Scientist: The target is arsenate reductase (glutaredoxin) from Bacteroidota.
Target sequence: MITIYHNPRCSKSREAIKFLDEKKVPYKIVEYLKQTPDKNALKTLLNKLHCKPIDVVRKNEELFKTHFKNKNFTDEEWIDIIVQHPILLERPIVEKNYKALIARPTEKIVELL
Starting antibody Fv, each chain numbered sequentially: VH: EVKLLESGGGLVKPGGSLKLSCTASGITLEFFETSWVRQIPEKRLEWVASINLDGKTNYPDSVAGRFTISRDNVRNILYLQMSSLRSEDTALYYCARGLTLNYWGQGTLVTVSS VL: DIVMTQAAFSNPVTLGTSASISCRSTKSLENENQGNQFYWYLQKPGQSPQLLIYQASNRYSGVPNRFSSSGSGTDFTLRISRVEAEDVGVYYCAQNLDGTYTFGGGTKLEIK

Colleague: All structures and binding outcomes here are computed, not measured.

Scientist: The first trial changes heavy-chain Asn102 to Tyr, light-chain Gly35 to Gln and light-chain Tyr54 to Gln. The first two graze target Gln84 and Lys34, respectively, while Tyr54 lies against target Thr36 and Asp38, hydrogen-bonding to their backbone. Is binding tightened or loosened?

Colleague: Greatly loosened, by the look of the prediction. No reliable pose emerges. Losing Tyr54's ring and hydroxyl is a plausible cause, though the mutations can't be separated.

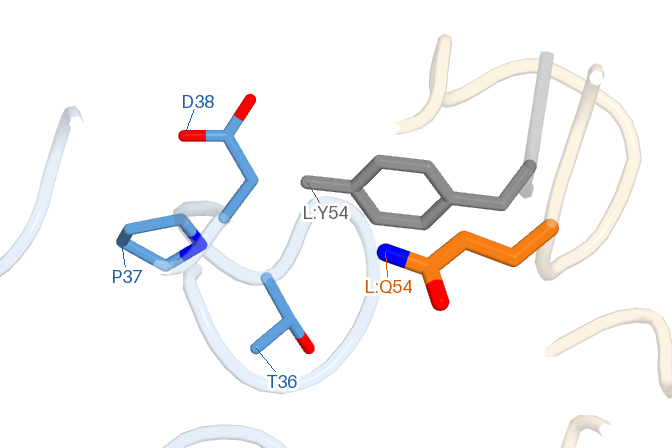
Light-chain Tyr54 to Gln beside target Thr36, Pro37 and Asp38, with the old side chain gray, the new orange and the target blue. Each close-up shows one of several predicted models, with close polar atoms joined by dashes; only those that persist from model to model count as bonds in the text.

Scientist: Take heavy-chain Asn102 to Thr with light-chain Tyr54 to Thr and Ser61 to Lys. Ser61 hydrogen-bonds to target Asp38 and the backbone of Asn40. Your verdict?

Colleague: A major predicted hindrance, with the docking uncertain. Both light-chain mutations replace groups that hold the target loop around Asp38, which may explain it.

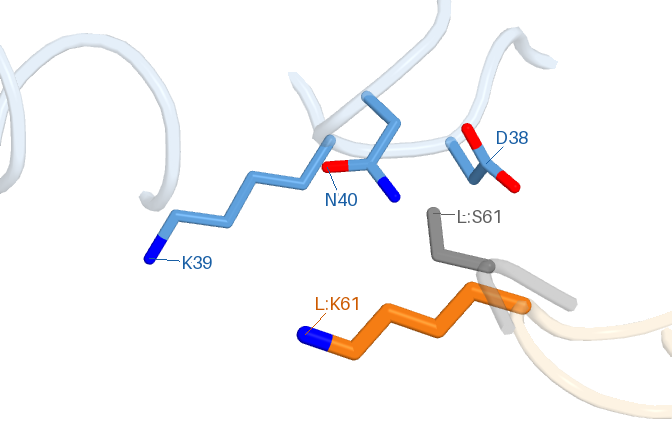
Light-chain Ser61 to Lys near target Asp38, Lys39 and Asn40.

Scientist: Would light-chain Gly35 to Glu and Ser61 to Tyr, beside target Lys34 and Asp38 respectively, mature affinity?

Colleague: No, predicted affinity erodes badly, and the model can't place the antibody dependably. Tyrosine may be too long to reproduce serine's close hydrogen bonds, or the loop may need glycine's flexibility.

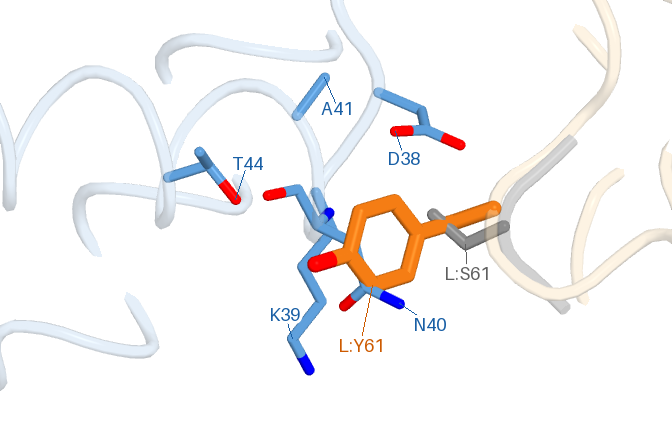
Light-chain Ser61 to Tyr, laid onto the earlier pose, near target Asp38, Lys39 and Asn40.

Scientist: Heavy-chain Leu53 rests against target His67 and His85, heavy-chain Asp54 hydrogen-bonds to His67, and light-chain Gln34 skims target Leu33 and Lys34. How would changing all three to Tyr affect the interaction?

Colleague: It would weaken it sharply in the prediction, leaving no trustworthy pose. Neighboring aromatic rings might crowd the target's histidines.

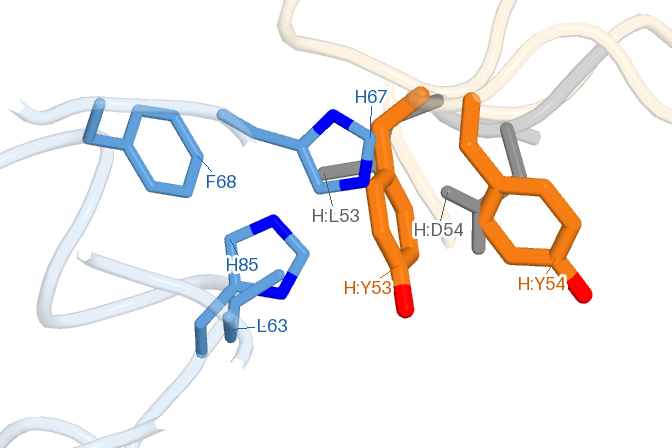
Heavy-chain Leu53 to Tyr and Asp54 to Tyr near target Leu63, His67, Phe68 and His85.

Scientist: With heavy-chain Ile27 to Arg and Asn102 to Ser, where the originals only brush target Asp80 and Gln84, is binding tighter or looser?

Colleague: Seemingly neither, as modelled, so the starting design remains the current lead. Arg27 forms a salt bridge with target Glu77, hydrogen-bonds to Asn72's backbone and meets Phe73, while Ser102 still grazes Gln84. Heavy-chain Phe31 loses target His67, perhaps offsetting the gains.

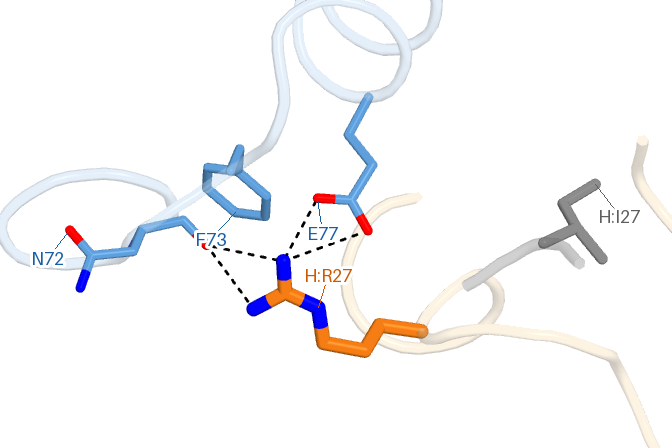
Heavy-chain Ile27 to Arg, with the old binder laid onto the new pose, near target Asn72, Phe73 and Glu77.

Scientist: What's your verdict on heavy-chain Asn102 to Phe with light-chain Glu32 to Asn and Ser61 to Met? Glu32's backbone hydrogen-bonds to target Lys34.

Colleague: A predicted hindrance. Phe102 settles against target Val83 and Gln84, but Asn32 loses the Lys34 bond and heavy-chain Phe31 leaves target His67. Met61 touches target Lys39 and Asn40 and keeps its backbone bond to Asp38, but lacks serine's hydroxyl bonds. The added packing apparently can't repay those losses.

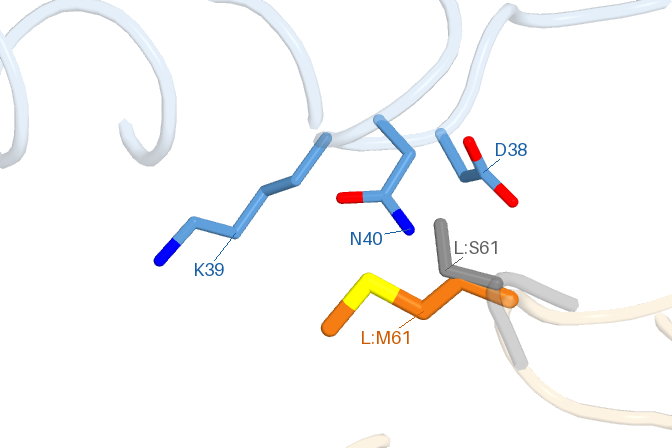
Light-chain Ser61 to Met near target Asp38, Lys39 and Asn40.

Scientist: Heavy-chain Phe32 nestles against target Asp80, Ile81 and Gln84, and light-chain Tyr60 skims target Asp38. Would Phe32 to Tyr with Tyr60 to Phe mature affinity?

Colleague: No, computed affinity falls steeply. Tyr32 keeps its packing and adds a hydrogen bond to Asp80, Phe60 still skims Asp38, and heavy-chain Phe31 loses target His67. Those contacts don't explain so large a drop.

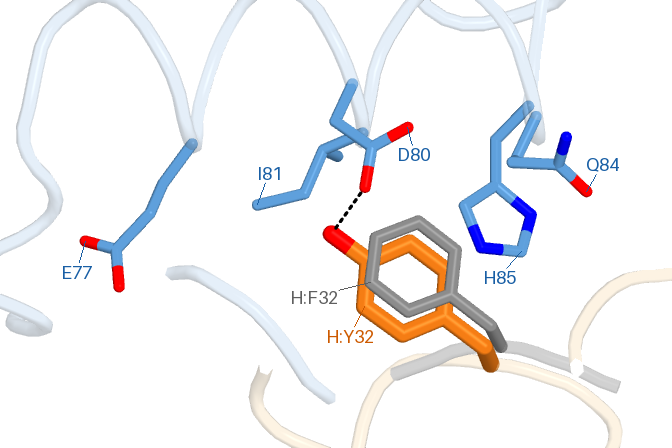
Heavy-chain Phe32 to Tyr near target Asp80, Ile81 and Gln84.

Scientist: How would heavy-chain Asp54 to Ala and light-chain Gln55 to Tyr change things? Asp54 bonds to target His67, while Gln55 lies against target Lys34 and hydrogen-bonds to Thr36 and the backbone of Leu33 and Thr36.

Colleague: They would greatly weaken the modelled interaction, with no credible pose. Alanine's side chain can't hydrogen-bond, and tyrosine probably can't mimic glutamine's amide, which both donates and accepts.

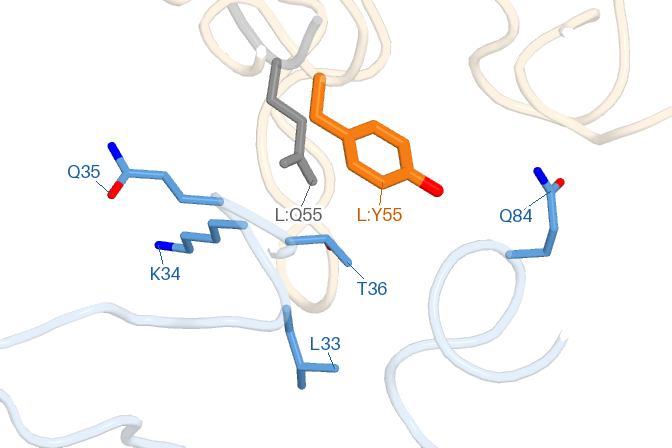
Light-chain Gln55 to Tyr near target Leu33, Lys34 and Thr36.

Scientist: Consider heavy-chain Leu53 to Trp and Asp54 to Glu, by target His67, plus light-chain Asn33 to Ser, where asparagine hydrogen-bonds to target Arg9. Tighter or looser?

Colleague: Much looser, going by the prediction, and the placement is unresolved. Enlarging both heavy-chain residues again suggests limited room, although Ser33 could contribute.

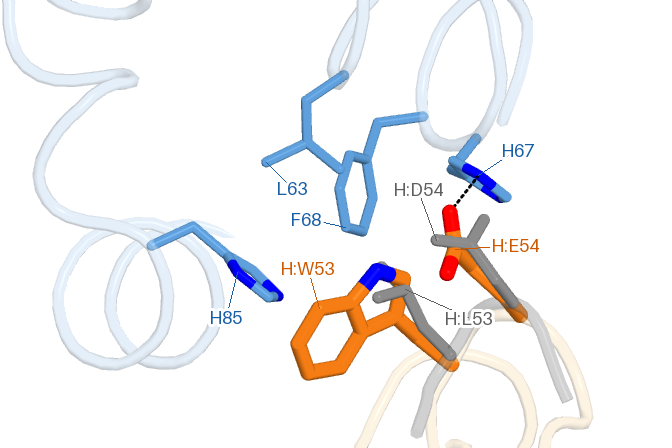
Heavy-chain Leu53 to Trp and Asp54 to Glu near target Leu63, His67, Phe68 and His85.

Scientist: Do heavy-chain Phe32 to Gly and light-chain Gln55 to Arg and Asn58 to Gln help or hinder? Asn58 lightly touches target Gln35 and Thr36.

Colleague: They're predicted to hinder severely, and no convincing complex forms. Glycine removes the ring against target Ile81, and arginine replaces the amide holding the target backbone. Either could be costly.

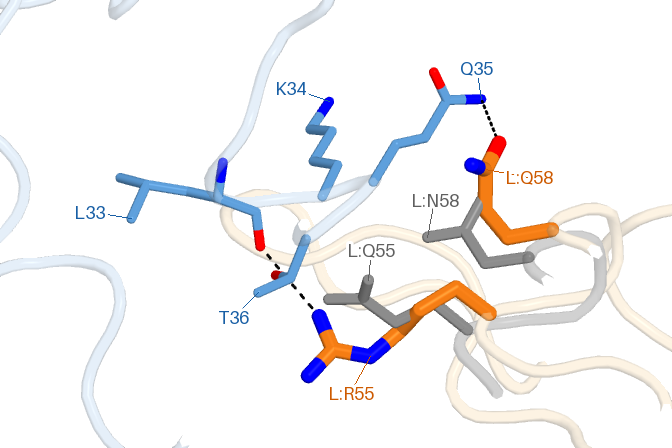
Light-chain Gln55 to Arg and Asn58 to Gln near target Leu33, Lys34, Gln35 and Thr36.

Scientist: Would heavy-chain Thr100 to Asn with light-chain Asn33 to Glu mature affinity? Thr100 grazes target Gln84, and Asn33 bonds to target Arg9.

Colleague: Yes, predicted affinity improves, and this becomes the current lead. Asn100 hydrogen-bonds to Gln84, and Glu33 forms a salt bridge with Arg9. Pairing amide with amide and acid with base probably helps, though their shares are unknown.

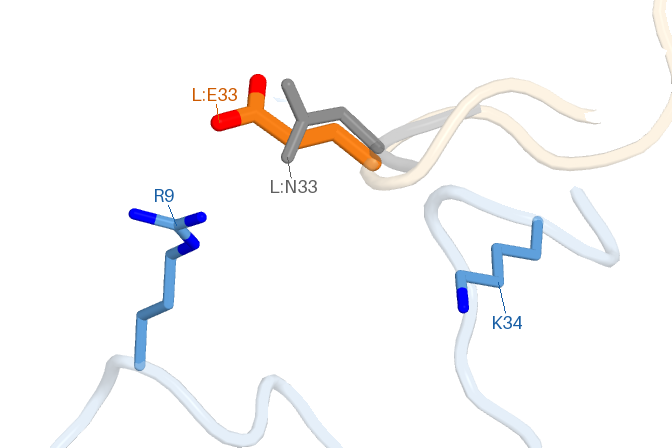
Light-chain Asn33 to Glu near target Arg9 and Lys34.

Scientist: Heavy-chain Phe31 sits among target His67, Phe68, Lys71 and Phe73, its backbone bonded to His85. Heavy-chain Leu99's backbone bonds to target Gln84. How would Phe31 to Leu and Leu99 to Lys affect binding?

Colleague: They likely wouldn't change predicted binding, so neither is kept. Both backbone bonds survive. Leu31 gives up His67 and Lys71 but reaches target Ile81, apparently an even trade.

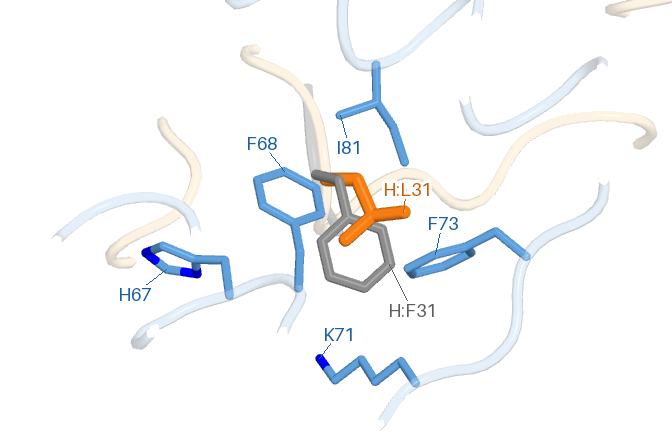
Heavy-chain Phe31 to Leu among target His67, Phe68, Lys71, Phe73 and Ile81.

Scientist: With heavy-chain Gly98 to Tyr, where glycine skims target Gln84, and light-chain Glu33 to Gly at the Arg9 contact, does binding tighten or loosen?

Colleague: It loosens greatly in the model. The Arg9 salt bridge disappears, as do heavy-chain Arg97's bridge to target Asp80 and Leu99's bond to Gln84. Heavy-chain Leu101 and Tyr103 find new contacts, suggesting an unfavorable shift of that loop.

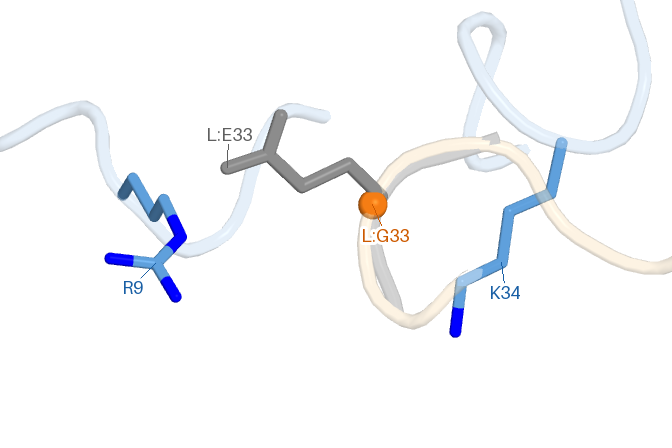
Light-chain Glu33 to Gly near target Arg9 and Lys34.

Scientist: And your verdict on heavy-chain Phe31 to Tyr, in the patch around target Phe68, with Leu99 to Lys, beside target Gln84?

Colleague: A predicted help, and both join the current lead. Tyr31 retains the ring's contacts with target His67, Phe68 and Phe73 and adds a hydrogen bond to Lys71. The backbone bonds persist. Since Lys99 also accompanied Leu31, tyrosine accounts for the difference between those trials, probably by combining a ring with a hydroxyl.

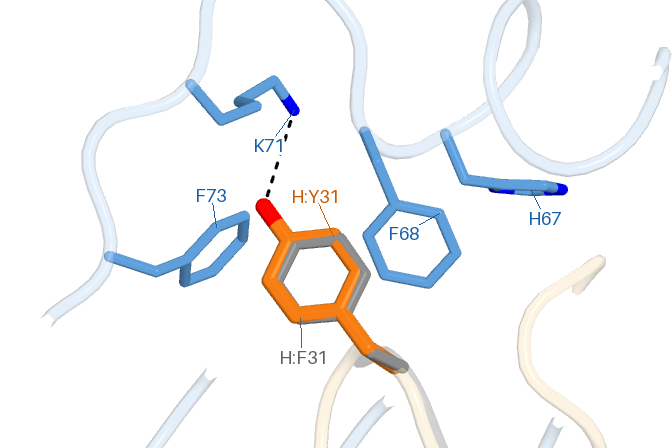
Heavy-chain Phe31 to Tyr among target His67, Phe68, Lys71 and Phe73.

Scientist: Would heavy-chain Leu53 to Ile with light-chain Gln34 to Tyr and Asn58 to Gln mature affinity? Leu53 now meets target Leu63, His67 and His85, while the others sit loosely by target Leu33 and Gln35.

Colleague: Yes, computed affinity rises, and all three enter the current lead. Ile53 adds target Phe68, Tyr34 leans on Leu33, and Gln58 reaches Gln35. Light-chain Glu33 and Gln55 also pack closer. A snugger fit seems likely. Tyr34 and Gln58 each appeared in an unfavorable trial, so their companions there were probably responsible.

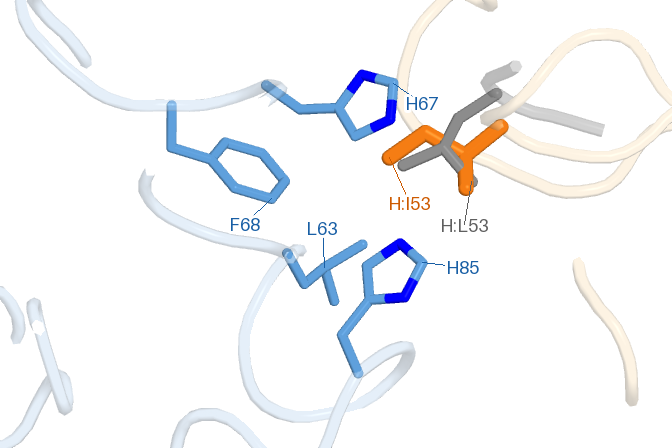
Heavy-chain Leu53 to Ile near target Leu63, His67, Phe68 and His85.

Scientist: How would light-chain Ala56 to Val and Thr100 to Val change the interaction? Neither position steadily touches the target.

Colleague: They likely wouldn't, by the prediction, and aren't kept. Both valines stay out of steady contact. Light-chain Glu30 gains a salt bridge to target Lys34, without evident benefit.

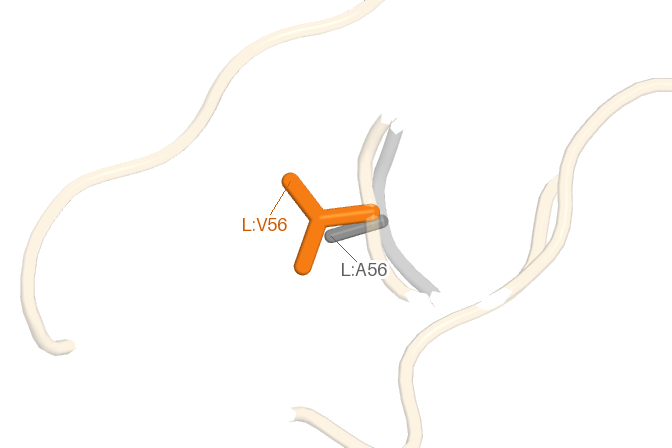
Light-chain Ala56 to Val, with no target residue close enough to draw.

Scientist: Take heavy-chain Arg97 to His and Asn102 to Asp with light-chain Gly35 to Leu. Arg97 pairs with target Asp80, and the others graze target Gln84 and Lys34. Tightened or loosened?

Colleague: Markedly loosened, as modelled. Asp102 bonds to Gln84 and Leu35 meets Lys34, but His97 loses the salt bridge. Heavy-chain Asn100 also releases Gln84, and light-chain Glu33 leaves target Leu33. Histidine is probably too short and too weakly charged to replace arginine.

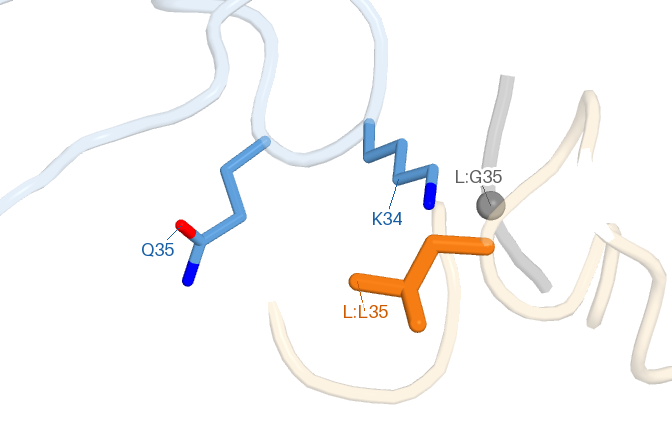
Light-chain Gly35 to Leu near target Lys34 and Gln35.

Scientist: What's your verdict on heavy-chain Gly98 to Asn, by target Gln84, with light-chain Gln55 to Ser and Ser61 to Thr, which hydrogen-bond to target Thr36 and Asp38?

Colleague: A large predicted hindrance. Ser55 and Thr61 lose their hydrogen bonds, light-chain Tyr54 packs less on the target, and heavy-chain Lys99 releases Gln84, despite new contacts from heavy-chain Asn100 and Leu101. Even threonine's hydroxyl doesn't stand in for serine's here, suggesting that exact geometry matters.

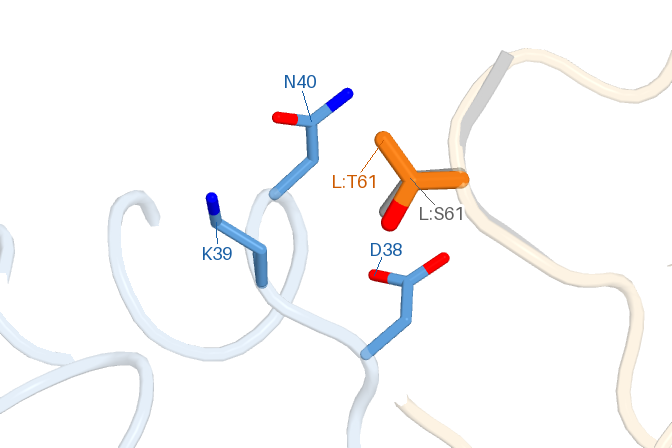
Light-chain Ser61 to Thr near target Asp38, Lys39 and Asn40.

Scientist: Which design comes out best overall?

Colleague: The one carrying heavy-chain Tyr31, Ile53, Lys99 and Asn100 with light-chain Glu33, Tyr34 and Gln58. It is predicted to bind far better than the start, with a confidently modelled interface.
Its sequence: VH: EVKLLESGGGLVKPGGSLKLSCTASGITLEYFETSWVRQIPEKRLEWVASINIDGKTNYPDSVAGRFTISRDNVRNILYLQMSSLRSEDTALYYCARGKNLNYWGQGTLVTVSS VL: DIVMTQAAFSNPVTLGTSASISCRSTKSLENEEYGNQFYWYLQKPGQSPQLLIYQASQRYSGVPNRFSSSGSGTDFTLRISRVEAEDVGVYYCAQNLDGTYTFGGGTKLEIK

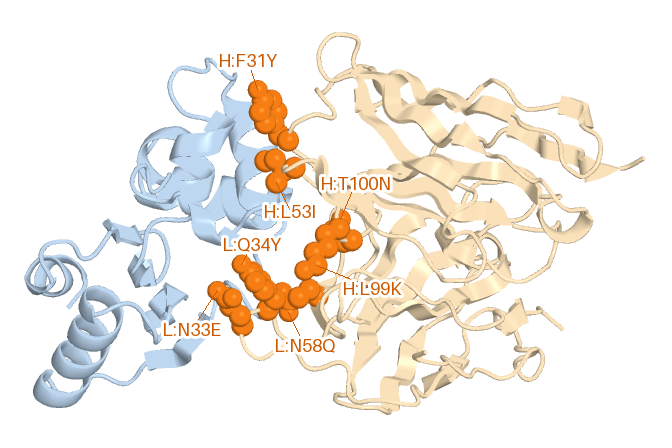
The final complex, with the target pale blue, the binder pale orange and side chains that differ from the start as orange spheres.

Scientist: So what does this target want from a binder?

Colleague: On the heavy chain, the predictions favor Tyr31 against target Phe68, Phe73 and Lys71, Phe32 against Ile81, and compact Ile53 with short, acidic Asp54 by His67. Heavy-chain Arg97 supplies a positive charge for target Asp80, while Asn100's amide and the backbone at 99 hold Gln84.

On the light chain, they favor acidic Glu33 opposite target Arg9, with Tyr34 and Gln58 packing against target Leu33 and Gln35. Light-chain Tyr54, Gln55 and Ser61 should keep their hydrogen bonds to the target stretch from Leu33 to Asn40.

They disfavor replacing those hydrogen-bonding residues, breaking the Arg9 or Asp80 salt bridges, enlarging heavy-chain 53 and 54, or substituting heavy-chain Gly98 or light-chain Gly35, although all those mutations came in combinations.